# Designing a nanobody against a phage tail assembly chaperone

The surface this nanobody covers is a largely nonpolar patch of helices and neighbouring loops, bordered by charged side chains. It belongs to the target, phage tail assembly chaperone protein (E, or 41 or 14). All structures and outcomes here are predictions from a structural model, plausible but untested by experiment.

Target sequence: MSVYRVTPAHDPSVQVEFEVPIKGRQNPIFFSVPKLQYLPTDKADEFEEWLKENKDGDAKSDRKMTLKLIEMLVPKHLDALSKLTSGELDDISNHWFEMSKVTVPES

Starting nanobody: EVQLVESGGGVVQPGGSLRLSCAASGFTIRYSNMYWYRQAAGIERELIASILLFGYKDYADSVKGRFTISRDNSENTMYLQMNSLRAEDTGLYYCVKDSRVFNLVPIDDENLHWGQGTLVTVSS

This is the structural model for those sequences.
Amino acid sequence: MSVYRVTPAHDPSVQVEFEVPIKGRQNPIFFSVPKLQYLPTDKADEFEEWLKENKDGDAKSDRKMTLKLIEMLVPKHLDALSKLTSGELDDISNHWFEMSKVTVPES
Amino acid sequence: EVQLVESGGGVVQPGGSLRLSCAASGFTIRYSNMYWYRQAAGIERELIASILLFGYKDYADSVKGRFTISRDNSENTMYLQMNSLRAEDTGLYYCVKDSRVFNLVPIDDENLHWGQGTLVTVSS
Repeated sequence: MSVYRVTPAHDPSVQVEFEVPIKGRQNPIFFSVPKLQYLPTDKADEFEEWLKENKDGDAKSDRKMTLKLIEMLVPKHLDALSKLTSGELDDISNHWFEMSKVTVPES
Repeated sequence: EVQLVESGGGVVQPGGSLRLSCAASGFTIRYSNMYWYRQAAGIERELIASILLFGYKDYADSVKGRFTISRDNSENTMYLQMNSLRAEDTGLYYCVKDSRVFNLVPIDDENLHWGQGTLVTVSS
């Protein structure tokens, strides 16, 4: 009997992993988040509701969005990660989006 | 209450340039996934450019290197700069807003909000 197994969101193949050096620490922070399409529905809905409540599109908006995602998905690291520069937080969000794209072998 | 108003279309010779604008109201463009679609006569609508949450940009192969999507968050306006235009770029160009922010590729359903379109004609 053949049954199709749905890939679960926690499966390593749909996780994006980060190593984040922290100024003043010897050991970096390691964490993973699901690729964007595998984000739990309740988390996606929570973030979209947060956007509706935080409509100010000011210069810090990208930083605020990244930290909100960190708070929702990896709350134990929020205090340390909140001290990152905007450039470091942008690296995290840009890599997450890039790794979430479906990659098709093309050669 | 979502409104999208395209402008900047017109007639241009091959090799020419146009800049399309999409003035948005009823939502904050910075927090939205936004797209440009085009439709030539007798053909289904084609997704040609995306600007996603955090400013991530993507393009159809047919326009890569020639078209540039951008936005001005202070004016709540999205742009499409079209260079090196070709006859096959002729069509009706739509500004599109997605109600969901975590889809990398839009799903053509009730979550997409469409402008009325602006016509681009590339002819000698």

Residues are numbered sequentially along each chain, without an antibody numbering scheme. Each candidate changes the nanobody and is compared with the parent sequence, the best design up to that point.

1. Leu53→Asp + Tyr56→Arg alters CDR2, where Leu53 rests against target Phe47, Met65 and Phe97, and Tyr56 touches target Phe97 and hydrogen-bonds to Glu98 and Lys101. The candidate ranks far lower than the starting sequence, with no reliable binding pose. A carboxylate is probably costly to bury among nonpolar groups, and arginine may repel target Lys101.

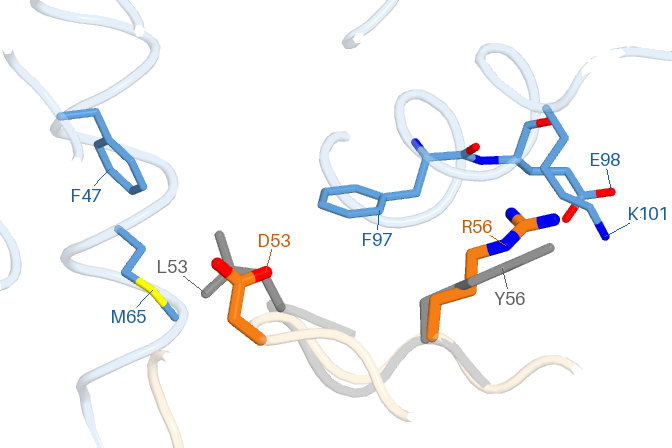
Leu53→Asp + Tyr56→Arg laid onto the parent's pose, with old side chains gray, new ones orange, and target Phe47, Met65, Phe97, Glu98 and Lys101 blue. In every panel, a dashed line is a polar contact in that particular model; some don't hold up in repeat predictions, and the text doesn't count them.

2. Arg30→Asn + Phe54→His replaces an arginine paired with target Asp62 and a ring lying among target residues including Met65, Leu69 and Phe97. The combination is predicted to weaken binding greatly, and the model cannot place the nanobody with confidence. Histidine may be too polar for this greasy site, although its effect is not isolated.

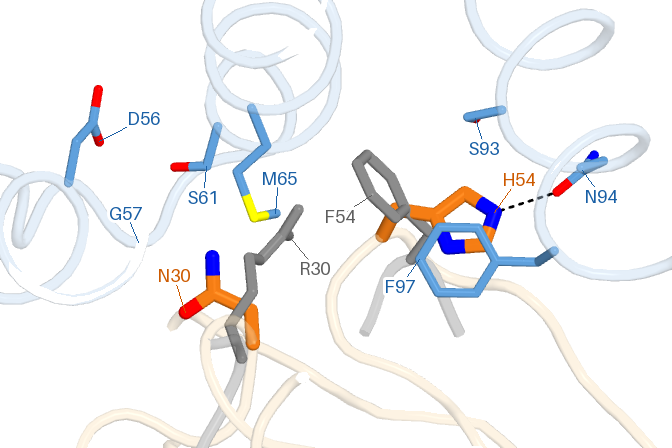
Arg30→Asn + Phe54→His with target Ser61, Met65, Ser93 and Phe97.

3. Arg30→Gly + Tyr56→Gln replaces the same arginine, along with the tyrosine bonded to target Glu98 and Lys101. This candidate scores above the start and becomes the parent sequence. Gln56 keeps contact with target Phe97 and hydrogen-bonds to Asn94, while Gly30 grazes target Met65. Binder Tyr31 loses its bonds to the target backbone. The original salt bridge appears dispensable, and glutamine may suit the polar rim.

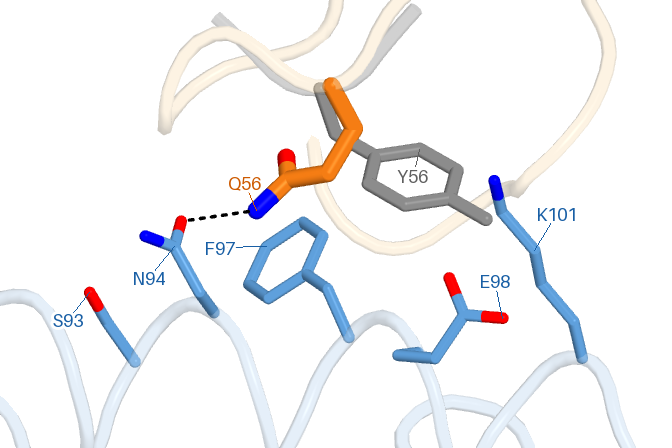
Tyr56→Gln with target Asn94, Phe97, Glu98 and Lys101.

4. Asp98→Gln + Leu104→Trp changes CDR3. Asp98 has no lasting target contact, whereas Leu104 lies against target Gln37, Ser100 and Lys101. The candidate ranks lower. Trp104 meets target Leu36, Gln37 and Phe97, reasonable neighbours for an indole, so the contacts do not explain the loss. Binder Asp98 might help shape its own loop.

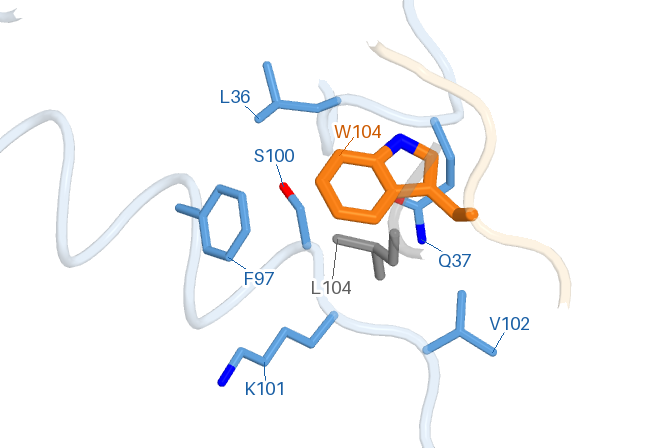
Leu104→Trp with target Leu36, Gln37, Phe97 and Lys101.

5. In Leu52→Asp + Val101→Ile, the original leucine only brushes target Phe97. The valine touches target Phe47 and Leu51, and its backbone bonds to Glu48. The candidate is predicted to bind far more weakly and has no dependable pose. Charge beside the nonpolar patch, crowding by isoleucine's extra carbon, or both could be responsible.

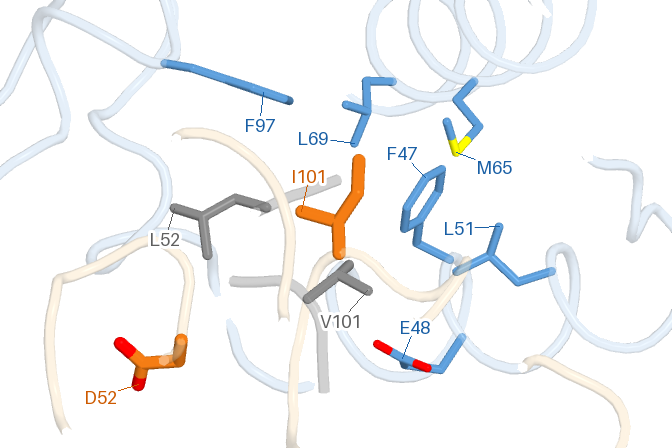
Leu52→Asp + Val101→Ile with target Phe47, Glu48, Leu51 and Phe97.

6. Gly55→Ser + Gln56→Pro + Ser99→Lys replaces a glycine without a steady partner, the glutamine beside target Asn94 and Phe97, and a serine skimming target Glu48. The result scores far below the parent sequence. Ser55 just reaches target Asp62, Pro56 and Lys99 hold no contacts, and binder Leu53 leaves target Phe47. Losing glycine while adding proline plausibly distorts the CDR2 turn.

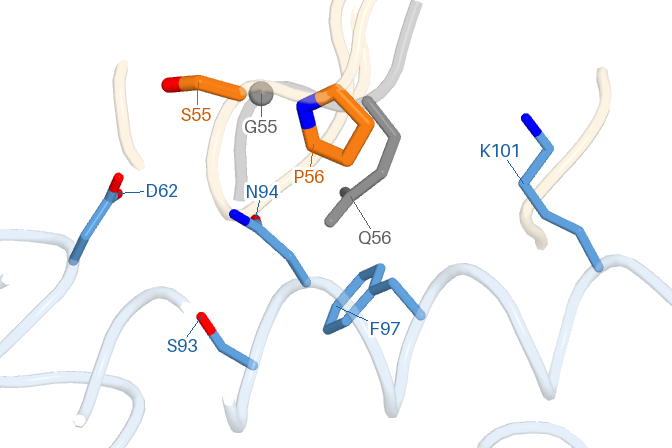
Gly55→Ser + Gln56→Pro with target Asp62, Asn94 and Phe97.

7. Tyr31→Glu + Phe54→Tyr + Phe102→Tyr changes an aromatic residue in each CDR. Tyr31 covers target Leu51, Asn54, Ser61 and Met65; Phe54 adjoins target Met65, Leu69 and Phe97; and Phe102 sits among target Leu36, Leu39, Ala44 and Phe47. Predicted binding weakens sharply, and no convincing complex emerges. Each change adds polarity at a largely nonpolar site, where shedding water is probably costly.

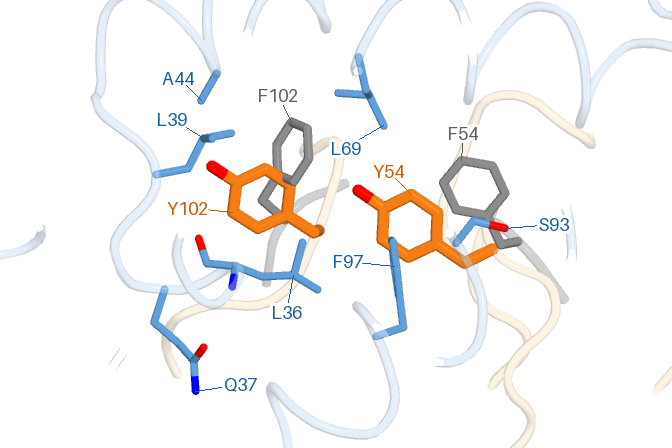
Phe54→Tyr + Phe102→Tyr laid onto the parent's pose, with target Leu36, Leu39, Leu69 and Phe97.

8. Ser50→Trp + Leu104→Trp enlarges a serine that has no regular target contact and the leucine beside target Gln37, Ser100 and Lys101. The candidate ranks about level with the parent sequence, which is retained. Trp50 reaches target Val104, Trp104 meets target Leu36 and Gln37, and binder Thr28 gains bonds to the target backbone. Lost CDR3 contacts with target Phe47 and Leu69 may offset these gains.

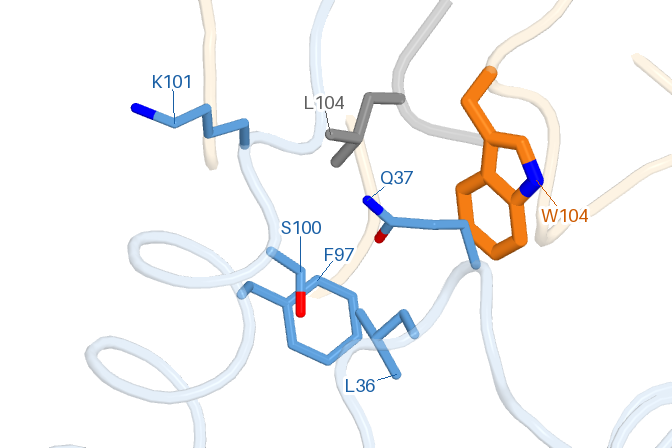
Leu104→Trp with target Leu36, Gln37, Ser100 and Lys101.

9. Leu53→Ile + Leu104→Trp + Asp108→Ser again replaces the leucine beside target Gln37. Leu53 touches target Phe47, Met65 and Phe97, while Asp108 has no steady partner. Predicted to bind more tightly, this candidate becomes the parent sequence. Ile53 touches only target Met65, Trp104 lies on target Leu36 and Gln37, and binder Thr28 bonds to the backbone of target Asn54 and Gly57. Candidate 8 shares those Trp104 and Thr28 contacts, so the gain may depend on the accompanying changes.

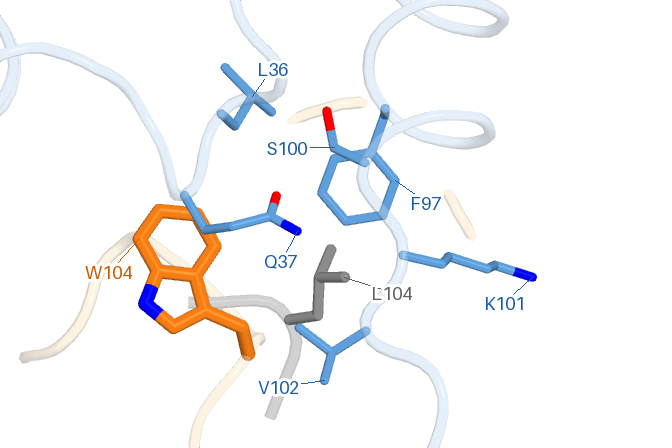
Leu104→Trp with target Leu36, Gln37, Phe97 and Val102.

10. Ser32→Ala + Val105→Gly trims two residues, neither in sustained contact with the target. The candidate ranks higher, and both changes are carried forward. Gly105 merely grazes target Thr103, but binder Leu52 now meets target Val104, and framework Ser74 bonds to the backbone of target Ala59. The benefit seems indirect, perhaps from letting the loops settle differently.

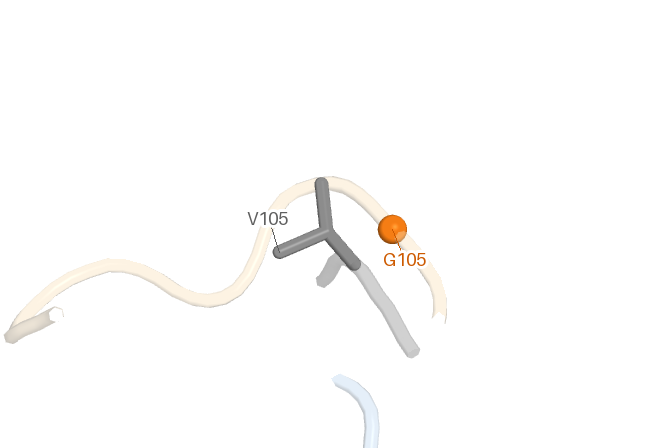
Val105→Gly, with no target residue near enough to draw.

11. Ile53→Leu + Gln56→Leu + Trp104→Leu places leucine at three sites. Ile53 touches target Met65, Gln56 by now only brushes target Val102, and Trp104 covers target Leu36 and Gln37. The candidate scores far below the parent sequence. All three leucines contact target Phe97, Leu104 only lightly, and binder positions 54 and 104 both lose target Leu36. Extra contact around target Phe97 apparently cannot replace the broader coverage.

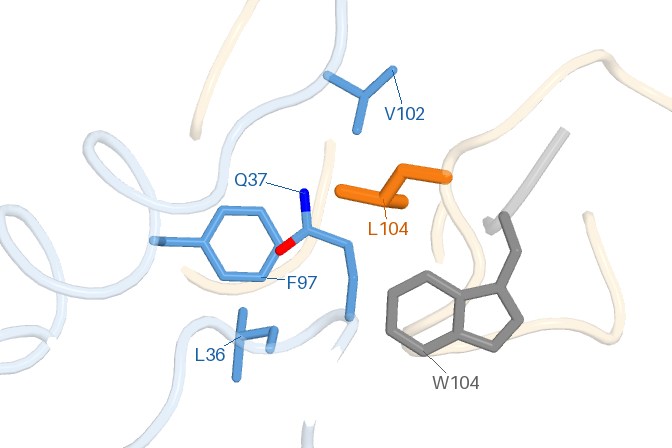
Trp104→Leu with target Leu36, Gln37, Phe97 and Val102.

12. Tyr31→Phe + Tyr35→Leu + Val101→His spans CDR1 and CDR3. Tyr31 lies against target Trp50, Leu51 and Met65 and bonds to the Ser61 backbone; Tyr35 touches target Pro105; and Val101 meets target Phe47, Glu48 and Leu51. These changes are predicted to weaken binding severely, leaving the pose uncertain. Losing the Tyr31 hydroxyl and forcing a polar ring into valine's site are both plausible causes.

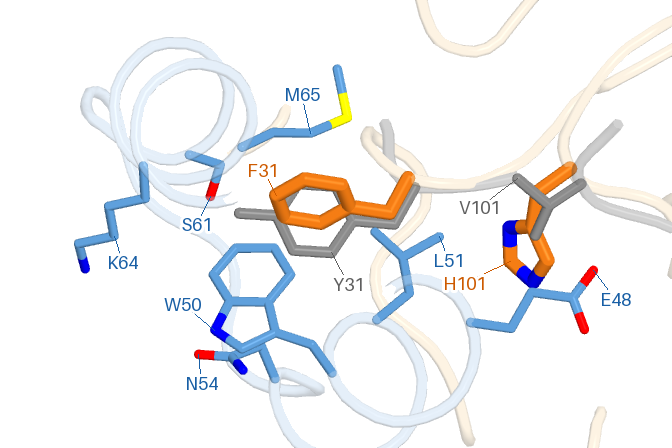
Tyr31→Phe + Val101→His laid onto the parent's pose, with target Glu48, Trp50, Leu51 and Ser61.

13. Gly26→Glu + Asp58→Ile replaces a glycine just within reach of target Lys55 and an aspartate resting on target Val104. Predicted binding is essentially unchanged, and the parent sequence stays. Glu26 forms a salt bridge with target Lys55, while Ile58 only skims target Thr103 and Val104. An ion pair at the rim probably earns little because water competes for both charges.

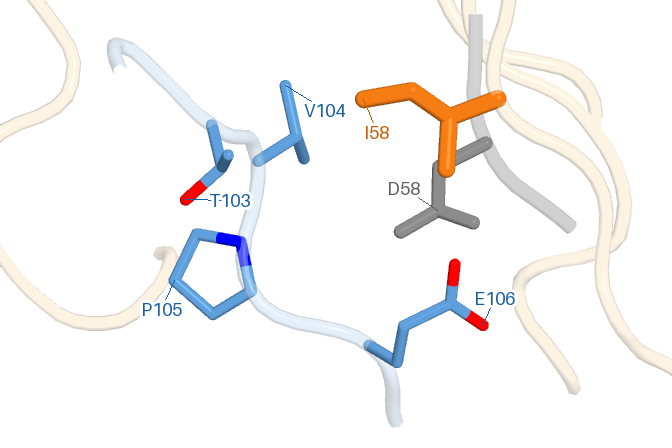
Asp58→Ile with target Thr103, Val104, Pro105 and Glu106.

14. Ile53→Phe + Asp58→Glu enlarges the residues touching target Met65 and Val104, respectively. The candidate ranks much lower. Phe53 reaches target Phe47 as well as Met65, and Glu58 brushes target Lys101, but the nanobody shifts. Despite new polar contacts elsewhere, those gained by binder Leu52 and Ser74 in candidate 10 disappear. The larger ring may push the binder out of its favored position.

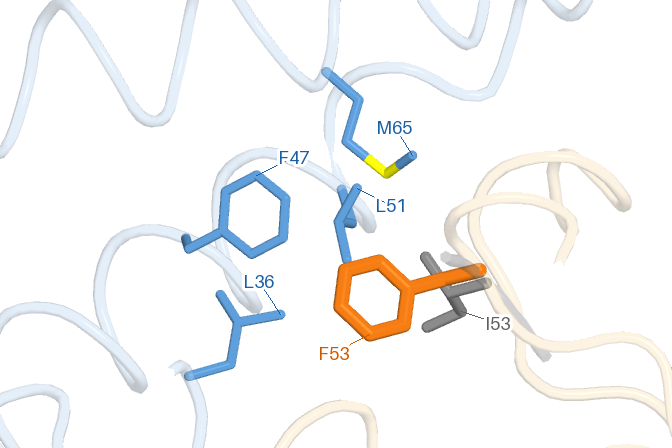
Ile53→Phe with target Leu36, Phe47, Leu51 and Met65.

15. In Phe27→Gly + Phe102→Leu + Ile107→Val, every side chain shrinks. Phe27 grazes target Lys55, Phe102 fills the site lined by target Leu36, Leu39, Ala44 and Phe47, and Ile107 touches target Pro105. Far weaker binding is predicted, without a trustworthy pose. Leucine may underfill the site, while glycine may deprive CDR1 of internal support.

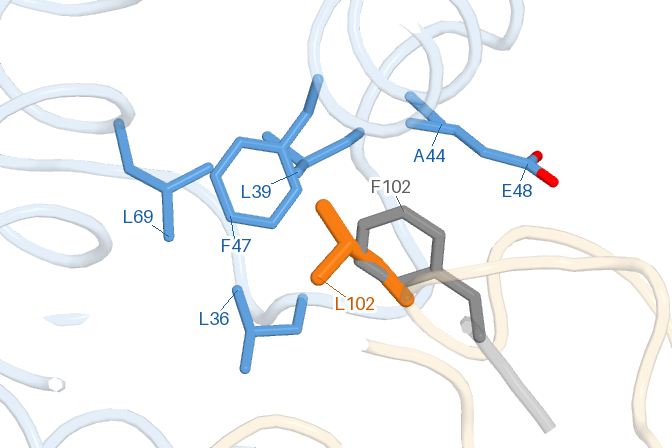
Phe102→Leu with target Leu36, Leu39, Ala44 and Phe47.

16. Asp58→Val + Val101→Arg changes the aspartate beside target Val104 and the valine against target Phe47, Glu48 and Leu51. This pair scores far below the parent sequence, and the model finds no well-defined complex. Although target Glu48 offers an opposite charge, arginine is probably too long and polar for valine's place.

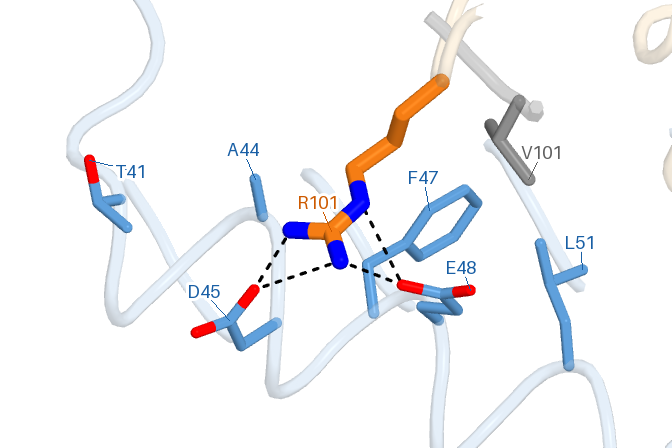
Val101→Arg with target Asp45, Phe47, Glu48 and Leu51.

17. Thr28→Asn + Tyr31→Leu + Leu52→Ile replaces the threonine bonded to the backbone of target Asn54, Lys55 and Gly57, the tyrosine bonded to target Ser61, and the leucine on target Val102 and Val104. The candidate ranks lower. In a shifted pose, Asn28 bonds to target Lys55, Asp56 and Ser61, and Ile52 moves to target Phe97. Leu31 retains most of tyrosine's packing but lacks its hydrogen bond. That loss, together with lost framework bonds to target Ala59 and Asp62, may explain the decline.

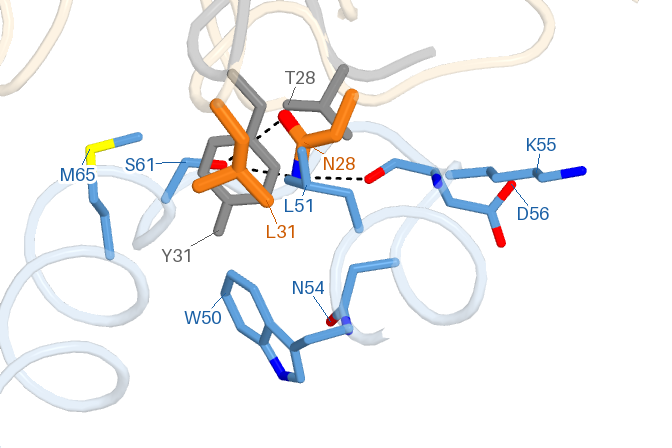
Thr28→Asn + Tyr31→Leu with target Trp50, Leu51, Lys55, Asp56 and Ser61.

18. Gln56→Met + Ser99→Lys replaces a glutamine lightly touching target Val102 and a serine that now has no steady contact. The candidate is predicted to bind much more weakly. Met56 lies against target Phe97 and Val102, and Lys99 approaches target Lys52, while binder Phe54 loses target Leu36. Repulsion between the lysines is possible. Candidate 6 also carries Lys99 and ranks far lower, but neither candidate isolates it.

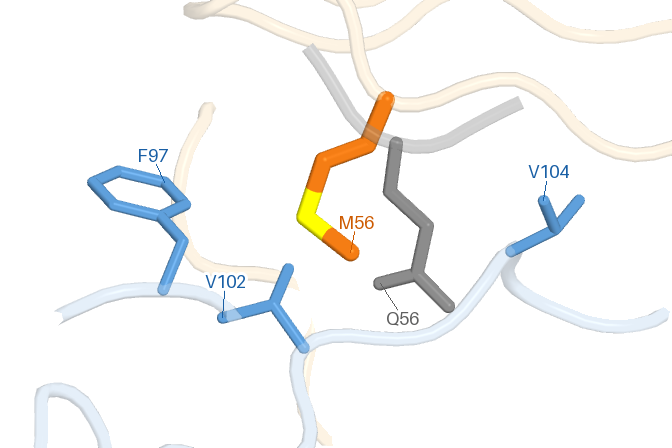
Gln56→Met with target Phe97, Val102 and Val104.

The best design overall is candidate 10, which ranks far higher than the start and has a confidently predicted interface. It carries Arg30→Gly + Ser32→Ala + Leu53→Ile + Tyr56→Gln + Leu104→Trp + Val105→Gly + Asp108→Ser.

Final nanobody: EVQLVESGGGVVQPGGSLRLSCAASGFTIGYANMYWYRQAAGIERELIASILIFGQKDYADSVKGRFTISRDNSENTMYLQMNSLRAEDTGLYYCVKDSRVFNWGPISDENLHWGQGTLVTVSS

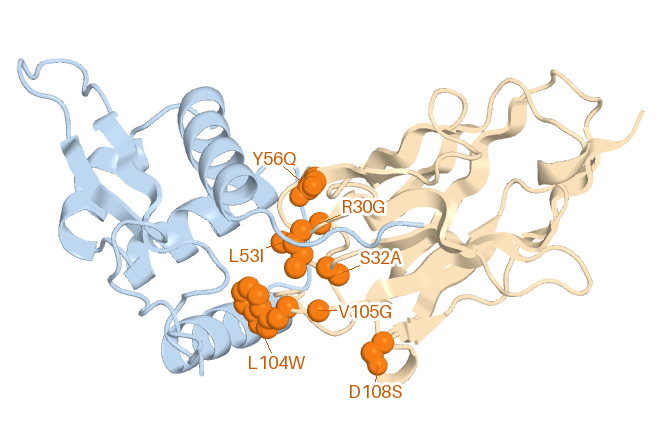
The whole final complex, with the target pale blue, the binder pale orange and side chains that differ from the start as orange spheres.

Against this target, the predictions favor an aromatic core with compact nonpolar neighbours. Binder Phe54 covers target Leu36, Met65, Leu69 and Phe97, while Phe102 occupies the site formed by target Leu36, Leu39, Ala44 and Phe47. Binder Tyr31 combines packing on target Trp50, Leu51 and Met65 with a hydrogen bond to the Ser61 backbone. Between these rings, modest aliphatic side chains suit binder positions 52, 53 and 101. Because every candidate combines changes, these preferences remain inferences.

Around the core, the favored binder places Trp104 against target Leu36 and Gln37, and uses small polar residues, Thr28, Asn73 and Ser74, for hydrogen bonds. Its Tyr35, Leu47 and Ile107 gather around target Pro105. The improving candidates leave the core rings intact, and their changes include smaller residues at binder positions 30, 32 and 105 and glutamine at 56.

The predictions disfavor charge at binder positions 52, 53 and 101, extra bulk at 53 or 101, more polar or smaller replacements for the core rings, proline at 56 and lysine at 99. They also give little reason to add a peripheral contact when it comes at the expense of an existing one.